A nanobody against a DUF1902 protein

The surface this nanobody covered on its target, a DUF1902 domain-containing protein from Caulobacteraceae, was made of β-strands, their adjoining loops and a helical face. It mixed hydrophobic side chains with exposed backbone and a few acidic groups.

Target sequence: MARTFYVKAIWAPEAEVWCSESDIPGLVLQSETLEEFEDLIRHFAPDLLASNLNIHEAVTIRFDASRQLDVAAA

Starting nanobody: QVQLQESGGGLVQAGGSLRLSCAASERLDSRYAVGWFRQGPGKEREFAAAITFIFDRTYYADSVKGRFTISRDNDKNTVYLQMNSLKPDDTAVYYCAAVRLFGALSDFGPSDFDYWGQGTQVTVSS

Co-folded model of the target and the binder:
Amino acid sequence: MARTFYVKAIWAPEAEVWCSESDIPGLVLQSETLEEFEDLIRHFAPDLLASNLNIHEAVTIRFDASRQLDVAAA
Amino acid sequence: QVQLQESGGGLVQAGGSLRLSCAASERLDSRYAVGWFRQGPGKEREFAAAITFIFDRTYYADSVKGRFTISRDNDKNTVYLQMNSLKPDDTAVYYCAAVRLFGALSDFGPSDFDYWGQGTQVTVSS
């Protein structure tokens, strides 16, 4: 069965980027779009899993994104 | 061009403390990350600590975790490394490095950082 890790993208309004939170050691990402964010996960996560956790097989990543919206009253 | 100037290095006895400062020549916006690297005699430059300016998140090498604290003063455009409980193995030239982060810090390697200071010597005697 594939091991499961998480990566969360948190929107930083002042910087206008998504920034990462993850249980994968060494994975620090910042991107302007979620599409770019997913591409960065796929590109960098395998190497970090191998070098930092000795994981050389496929894994599953639970990917969540969050941002806060302020909504005016009607 | 960002220029970085380290200060605060010196000679200290084991168990002592030092605070290093890294002053940037221009204001670093919130997309920046700043790291401290060190190079001991005959060794490769290694990561010690980093701070990403979004949410001031901090990261530490296992060898310094619990003893070193990275922080910044946004008003003074300066990043600090507070080094406590110093050991002879902490003897190194300490470098400040910065990058405006567009993508990843790939396990905090030196190649992730674009701007480097000249280094400041820290020597810990027994």

Every structure here, and every judgment of whether binding rose, fell or held, was computed rather than measured. Numbering runs sequentially along each chain and follows no antibody scheme. All edits were to the binder, and each mutant was built on and compared with the best design so far, the incumbent.

1. The Phe55 to Ile variant was predicted to lose much of the starting design's affinity. In CDR2, the phenyl ring had rested against the target's Ile10 and Cys19; with isoleucine, the complex could not be modelled reliably. A shorter, β-branched side chain probably covered this patch poorly.

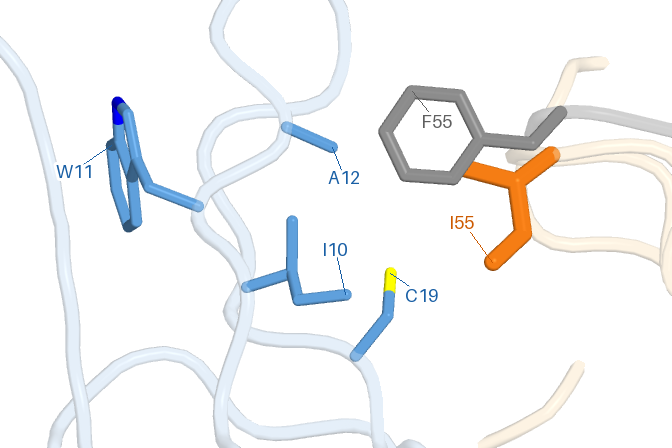
Phe55 to Ile near the target's Ile10, Ala12 and Cys19, with the old side chain gray, the new one orange and target residues blue. In every panel, a dashed line is a polar contact in that particular model; the description keeps to bonds found in a majority of the models.

2. Changing Phe55 to Trp was expected to make binding tighter. The indole kept the contacts with the target's Ile10 and Cys19 and also reached Ala12, so the broader ring plausibly buried more hydrophobic surface. This mutant became the incumbent, and Trp55 was carried forward.

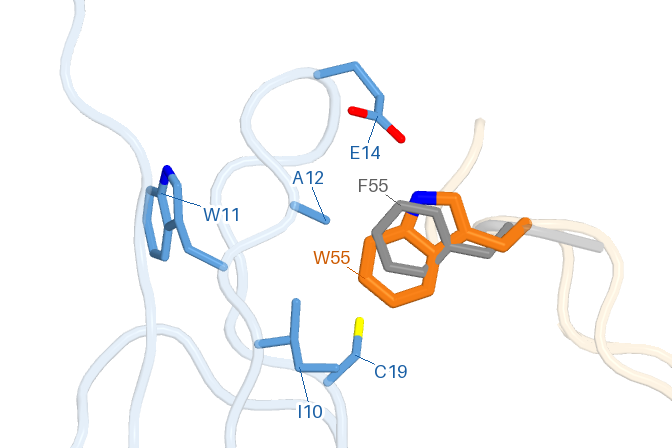
Phe55 to Trp beside the target's Ile10, Trp11, Ala12 and Cys19.

3. The computed verdict on Arg57 to Ala was reduced binding. This CDR2 arginine had hydrogen-bonded to the backbone of the target's Ser20, whereas alanine made no lasting contact. Trp55 also lost the target's Ala12, suggesting that the arginine helped seat the loop.

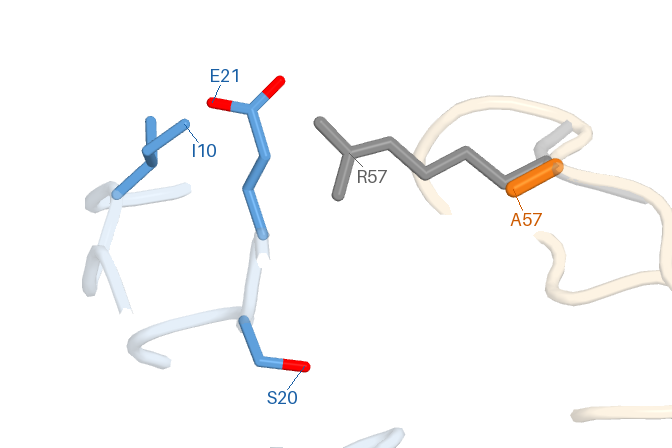
Arg57 to Ala with the target's Ile10, Ser20 and Glu21.

4. The Phe108 to Leu variant was modelled as binding more weakly than the incumbent. The CDR3 ring had lain against the target's Val28, and leucine did not maintain that contact. Hydrophobicity alone was apparently insufficient without the ring's reach.

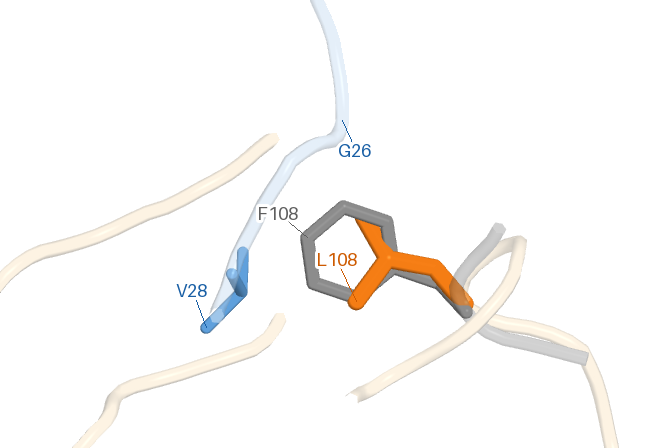
Phe108 to Leu near the target's Gly26 and Val28.

5. The binding call for Ser30 to Trp with Arg31 to Trp was a large predicted loss. In CDR1, Ser30 had only grazed the target's Glu14 and Ala15, but Arg31 had hydrogen-bonded to its Ala15 backbone, leaned on its Val17 and formed a salt bridge with its Glu32. No dependable binding mode emerged. Losing the arginine seemed the likelier cause, though this pair could not establish that.

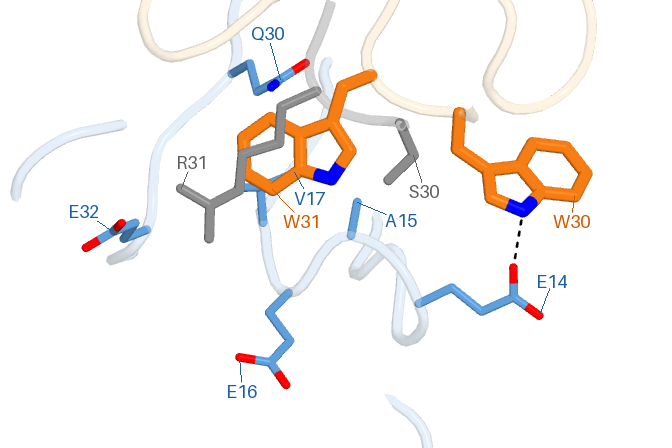
Ser30 to Trp and Arg31 to Trp near the target's Glu14, Ala15, Val17 and Glu32.

6. The mutant combining Gly103 to Met and Leu105 to Val was predicted to lose a great deal of affinity. These CDR3 residues had paired backbone to backbone with the target's Gln30 and Val28, respectively, and the leucine side chain had also touched Val28. The mutant could not be placed with confidence; either edit might have disturbed that strand-like pairing.

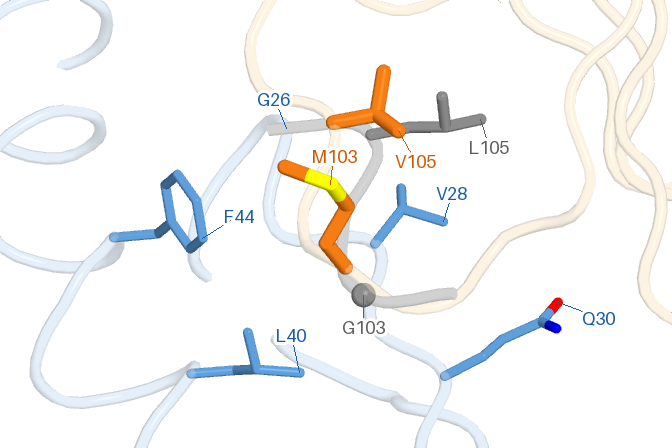
Gly103 to Met and Leu105 to Val with the target's Val28, Gln30, Leu40 and Phe44.

7. Adding Trp55 to Leu and Leu105 to Phe was expected to make binding far weaker. One edit removed the ring covering the target's Ile10, Ala12 and Cys19, while the other put more bulk beside its Val28. The resulting complex was too uncertain to show which mattered more.

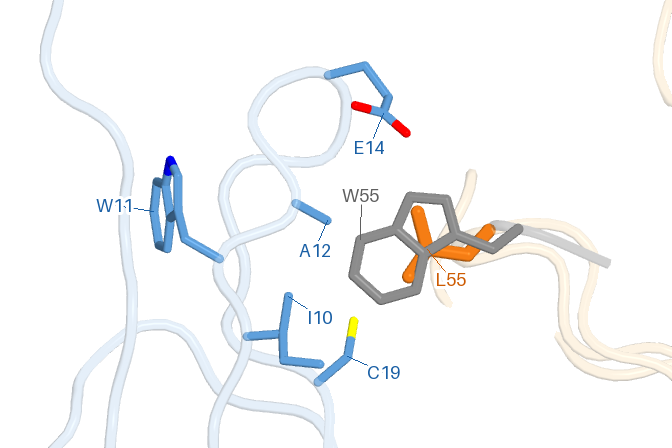
Trp55 to Leu beside the target's Ile10, Ala12 and Cys19.

8. For Arg57 to Ser, the computed verdict was reduced binding. As with alanine, the hydrogen bond to the target's Ser20 disappeared, and Trp55 lost touch with the target's Ala12. Serine can donate a hydrogen bond, but was presumably too short to do so here.

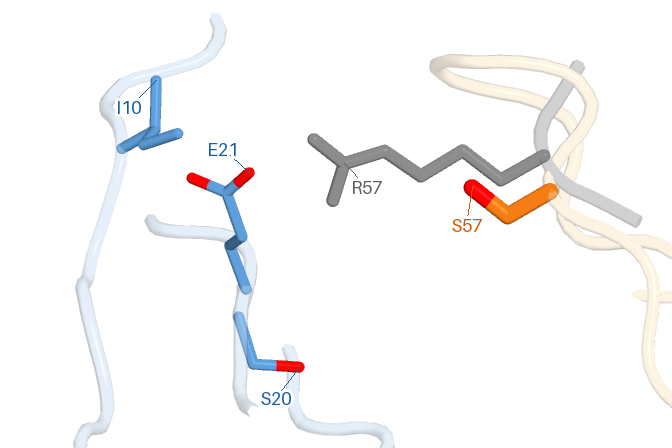
Arg57 to Ser near the target's Ser20 and Glu21.

9. The Gly103 to Asp variant was expected to show weaker binding than the incumbent. It kept the backbone bond to the target's Gln30 and added a contact with its Leu40, so the contacts alone did not explain the decline. A carboxylate pressed against leucine may have shed water without finding a polar partner.

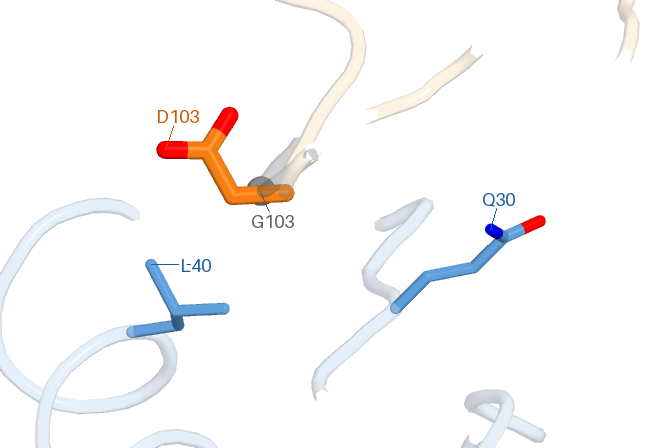
Gly103 to Asp with the target's Gln30 and Leu40.

10. The call for Gly103 to Trp was a large loss of predicted binding. Where glycine had bonded to the backbone of the target's Gln30, tryptophan yielded no credible complex. There was probably no room for an indole so close to the strand.

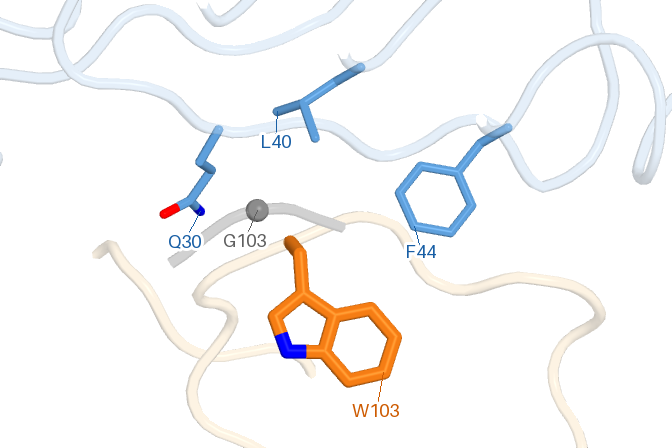
Gly103 to Trp near the target's Gln30, Leu40 and Phe44.

11. The Ala104 to Leu variant was predicted to lose affinity heavily. The CDR3 alanine had sat against the target's helical Phe44, and with leucine the binder's position became uncertain. I took this to mean that a methyl group already filled the available space.

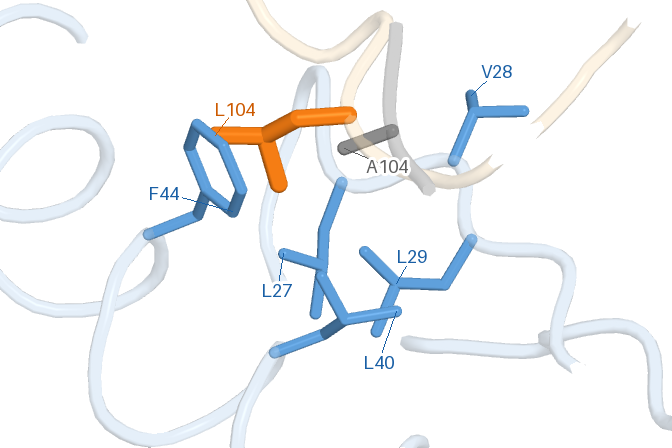
Ala104 to Leu, laid onto the earlier design's pose, with the target's Val28, Leu29, Leu40 and Phe44.

12. Introducing Trp55 to Leu with Ser106 to Phe was expected to weaken binding greatly. The indole over the target's Ile10, Ala12 and Cys19 was gone, and a large ring replaced the small CDR3 serine that had touched its Phe44. No reliable model resulted. Lost coverage and crowding were both plausible causes.

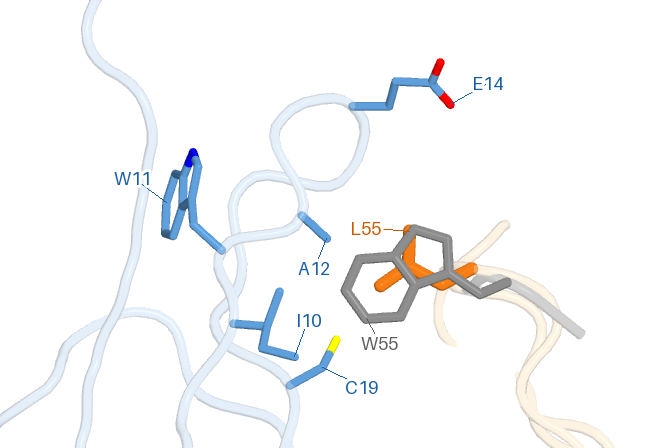
Trp55 to Leu with the target's Ile10, Trp11, Ala12 and Cys19.

13. The computed verdict on Arg31 to Trp alone was sharply reduced binding. Tryptophan could not replace the salt bridge to the target's Glu32, and the binder again found no well-defined placement. This edit was thus enough to account for the fifth mutant's result, leaving the effect of Ser30 to Trp unknown.

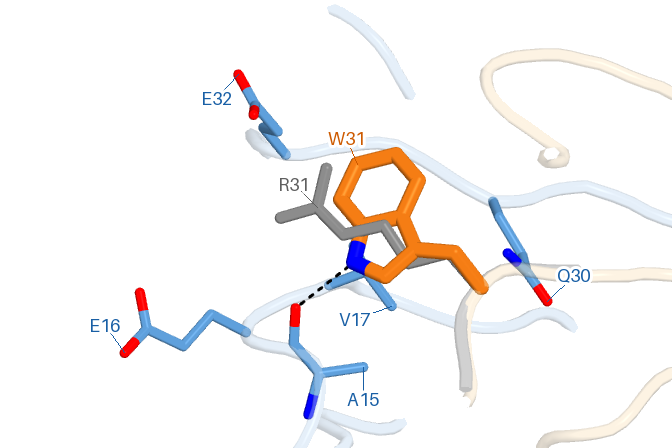
Arg31 to Trp near the target's Ala15, Val17 and Glu32.

14. The variant with Tyr59 to Asn and Ser106 to Pro was modelled as binding far more weakly than the incumbent. Tyr59 in CDR2 had touched the target's Val28, and Ser106 its Phe44; the new arrangement could not be trusted. Asparagine removed an aromatic surface and proline constrained the CDR3 backbone, and either could have been responsible.

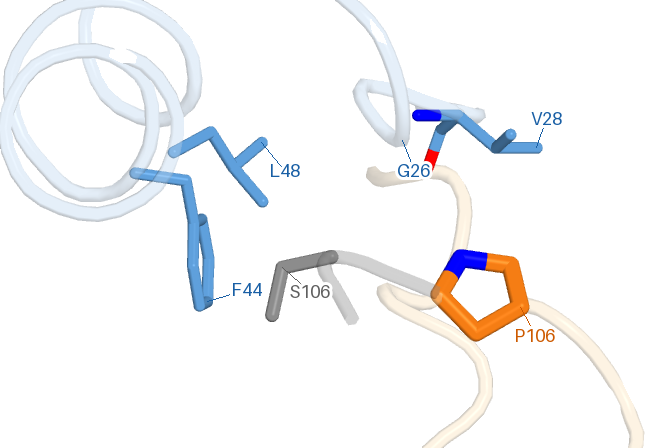
Ser106 to Pro, laid onto the earlier design's pose, with the target's Val28, Phe44 and Leu48.

15. The binding call for Tyr59 to Leu was a predicted loss. Leucine still touched the target's Val28, but Phe108 no longer did, and Trp55 lost the target's Ala12. The tyrosine ring seemed to support the surrounding interface as well as making its own contact.

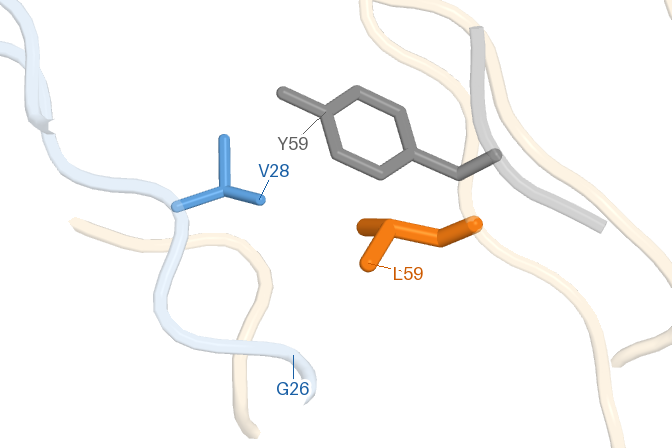
Tyr59 to Leu near the target's Gly26 and Val28.

16. The Gly103 to Val variant was predicted to lose affinity severely. Valine reached the target's Leu40, but the backbone bond to its Gln30 broke and Trp55 lost contact with its Ala12. Since acidic, aromatic and aliphatic replacements had all fared worse, glycine's small size or backbone freedom was probably what counted.

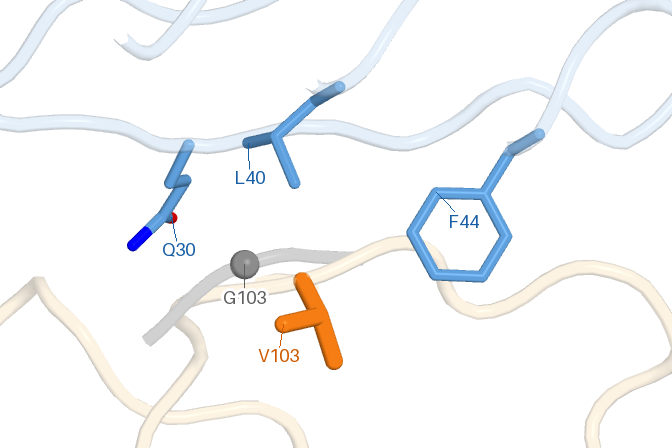
Gly103 to Val with the target's Gln30, Leu40 and Phe44.

17. Changing Arg31 to Ser was expected to make binding much weaker. The serine made a backbone hydrogen bond to the target's Gln30, but gave up the arginine's contacts with Ala15, Val17 and Glu32. The binder's Phe102 now met that glutamate, while Trp55 lost the target's Ala12. With serine and tryptophan both costly, the position appeared to need arginine's length and charge.

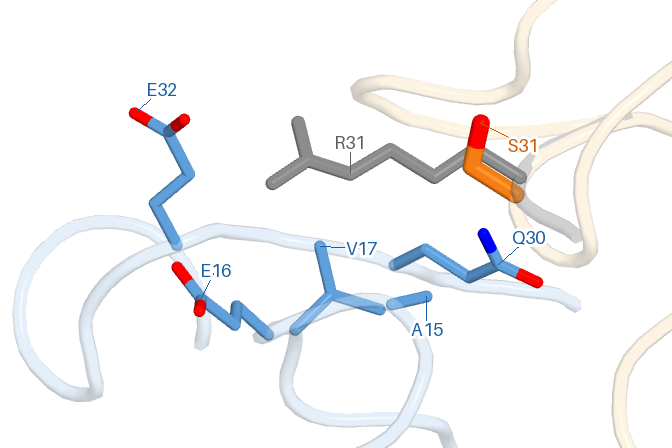
Arg31 to Ser near the target's Ala15, Val17, Gln30 and Glu32.

18. The computed verdict on Phe102 to Leu with Ser106 to Ala was greatly improved binding. In CDR3, Phe102 had only brushed the target's Gln30, whereas leucine settled against its Ser31 and Glu32. Ala106 kept the contact with the target's Phe44 and added its Leu48. Leucine may have fitted more closely, and alanine may have spared a hydroxyl from hydrophobic surroundings, but neither was tested alone. This mutant became the incumbent.

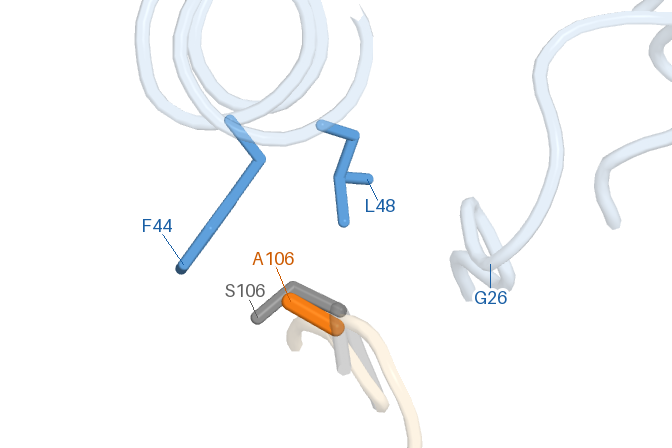
Ser106 to Ala with the target's Gly26, Phe44 and Leu48.

The best design therefore carried Phe55 to Trp, Phe102 to Leu and Ser106 to Ala, and was predicted to bind far better than the start. Its confidently modelled interface also included a salt bridge from Arg57 to the target's Glu21 and a backbone bond from Asp107 to the target's Gly26.

Final nanobody: QVQLQESGGGLVQAGGSLRLSCAASERLDSRYAVGWFRQGPGKEREFAAAITFIWDRTYYADSVKGRFTISRDNDKNTVYLQMNSLKPDDTAVYYCAAVRLLGALADFGPSDFDYWGQGTQVTVSS

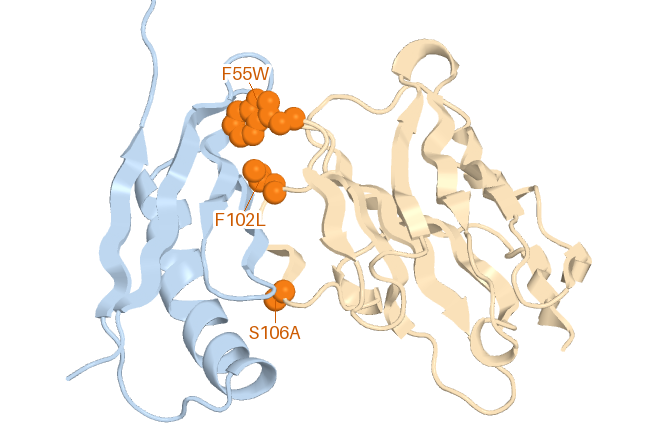
The final complex, with the target pale blue, the binder pale orange and side chains that differ from the start as orange spheres.

For this target, the predictions favored a broad aromatic at binder position 55, with tryptophan the best tried, over the target's Ile10, Ala12 and Cys19. They favored arginines at 31 and 57, reaching target backbone and glutamates, and aromatic rings at 59 and 108 around the target's Val28. In CDR3 they favored Gly103, with its backbone paired to the target's strand, a small Ala104 against the target's Phe44, and Leu102 and Ala106 as a pair. Leu105 shared the backbone pairing but was never changed alone, while Ile54, Leu101 and Asp107 made contacts that went untested. The changes to avoid, on these predictions, were replacing either arginine, trading the rings at 55, 59 or 108 for aliphatic side chains, and adding bulk at 103 or 104.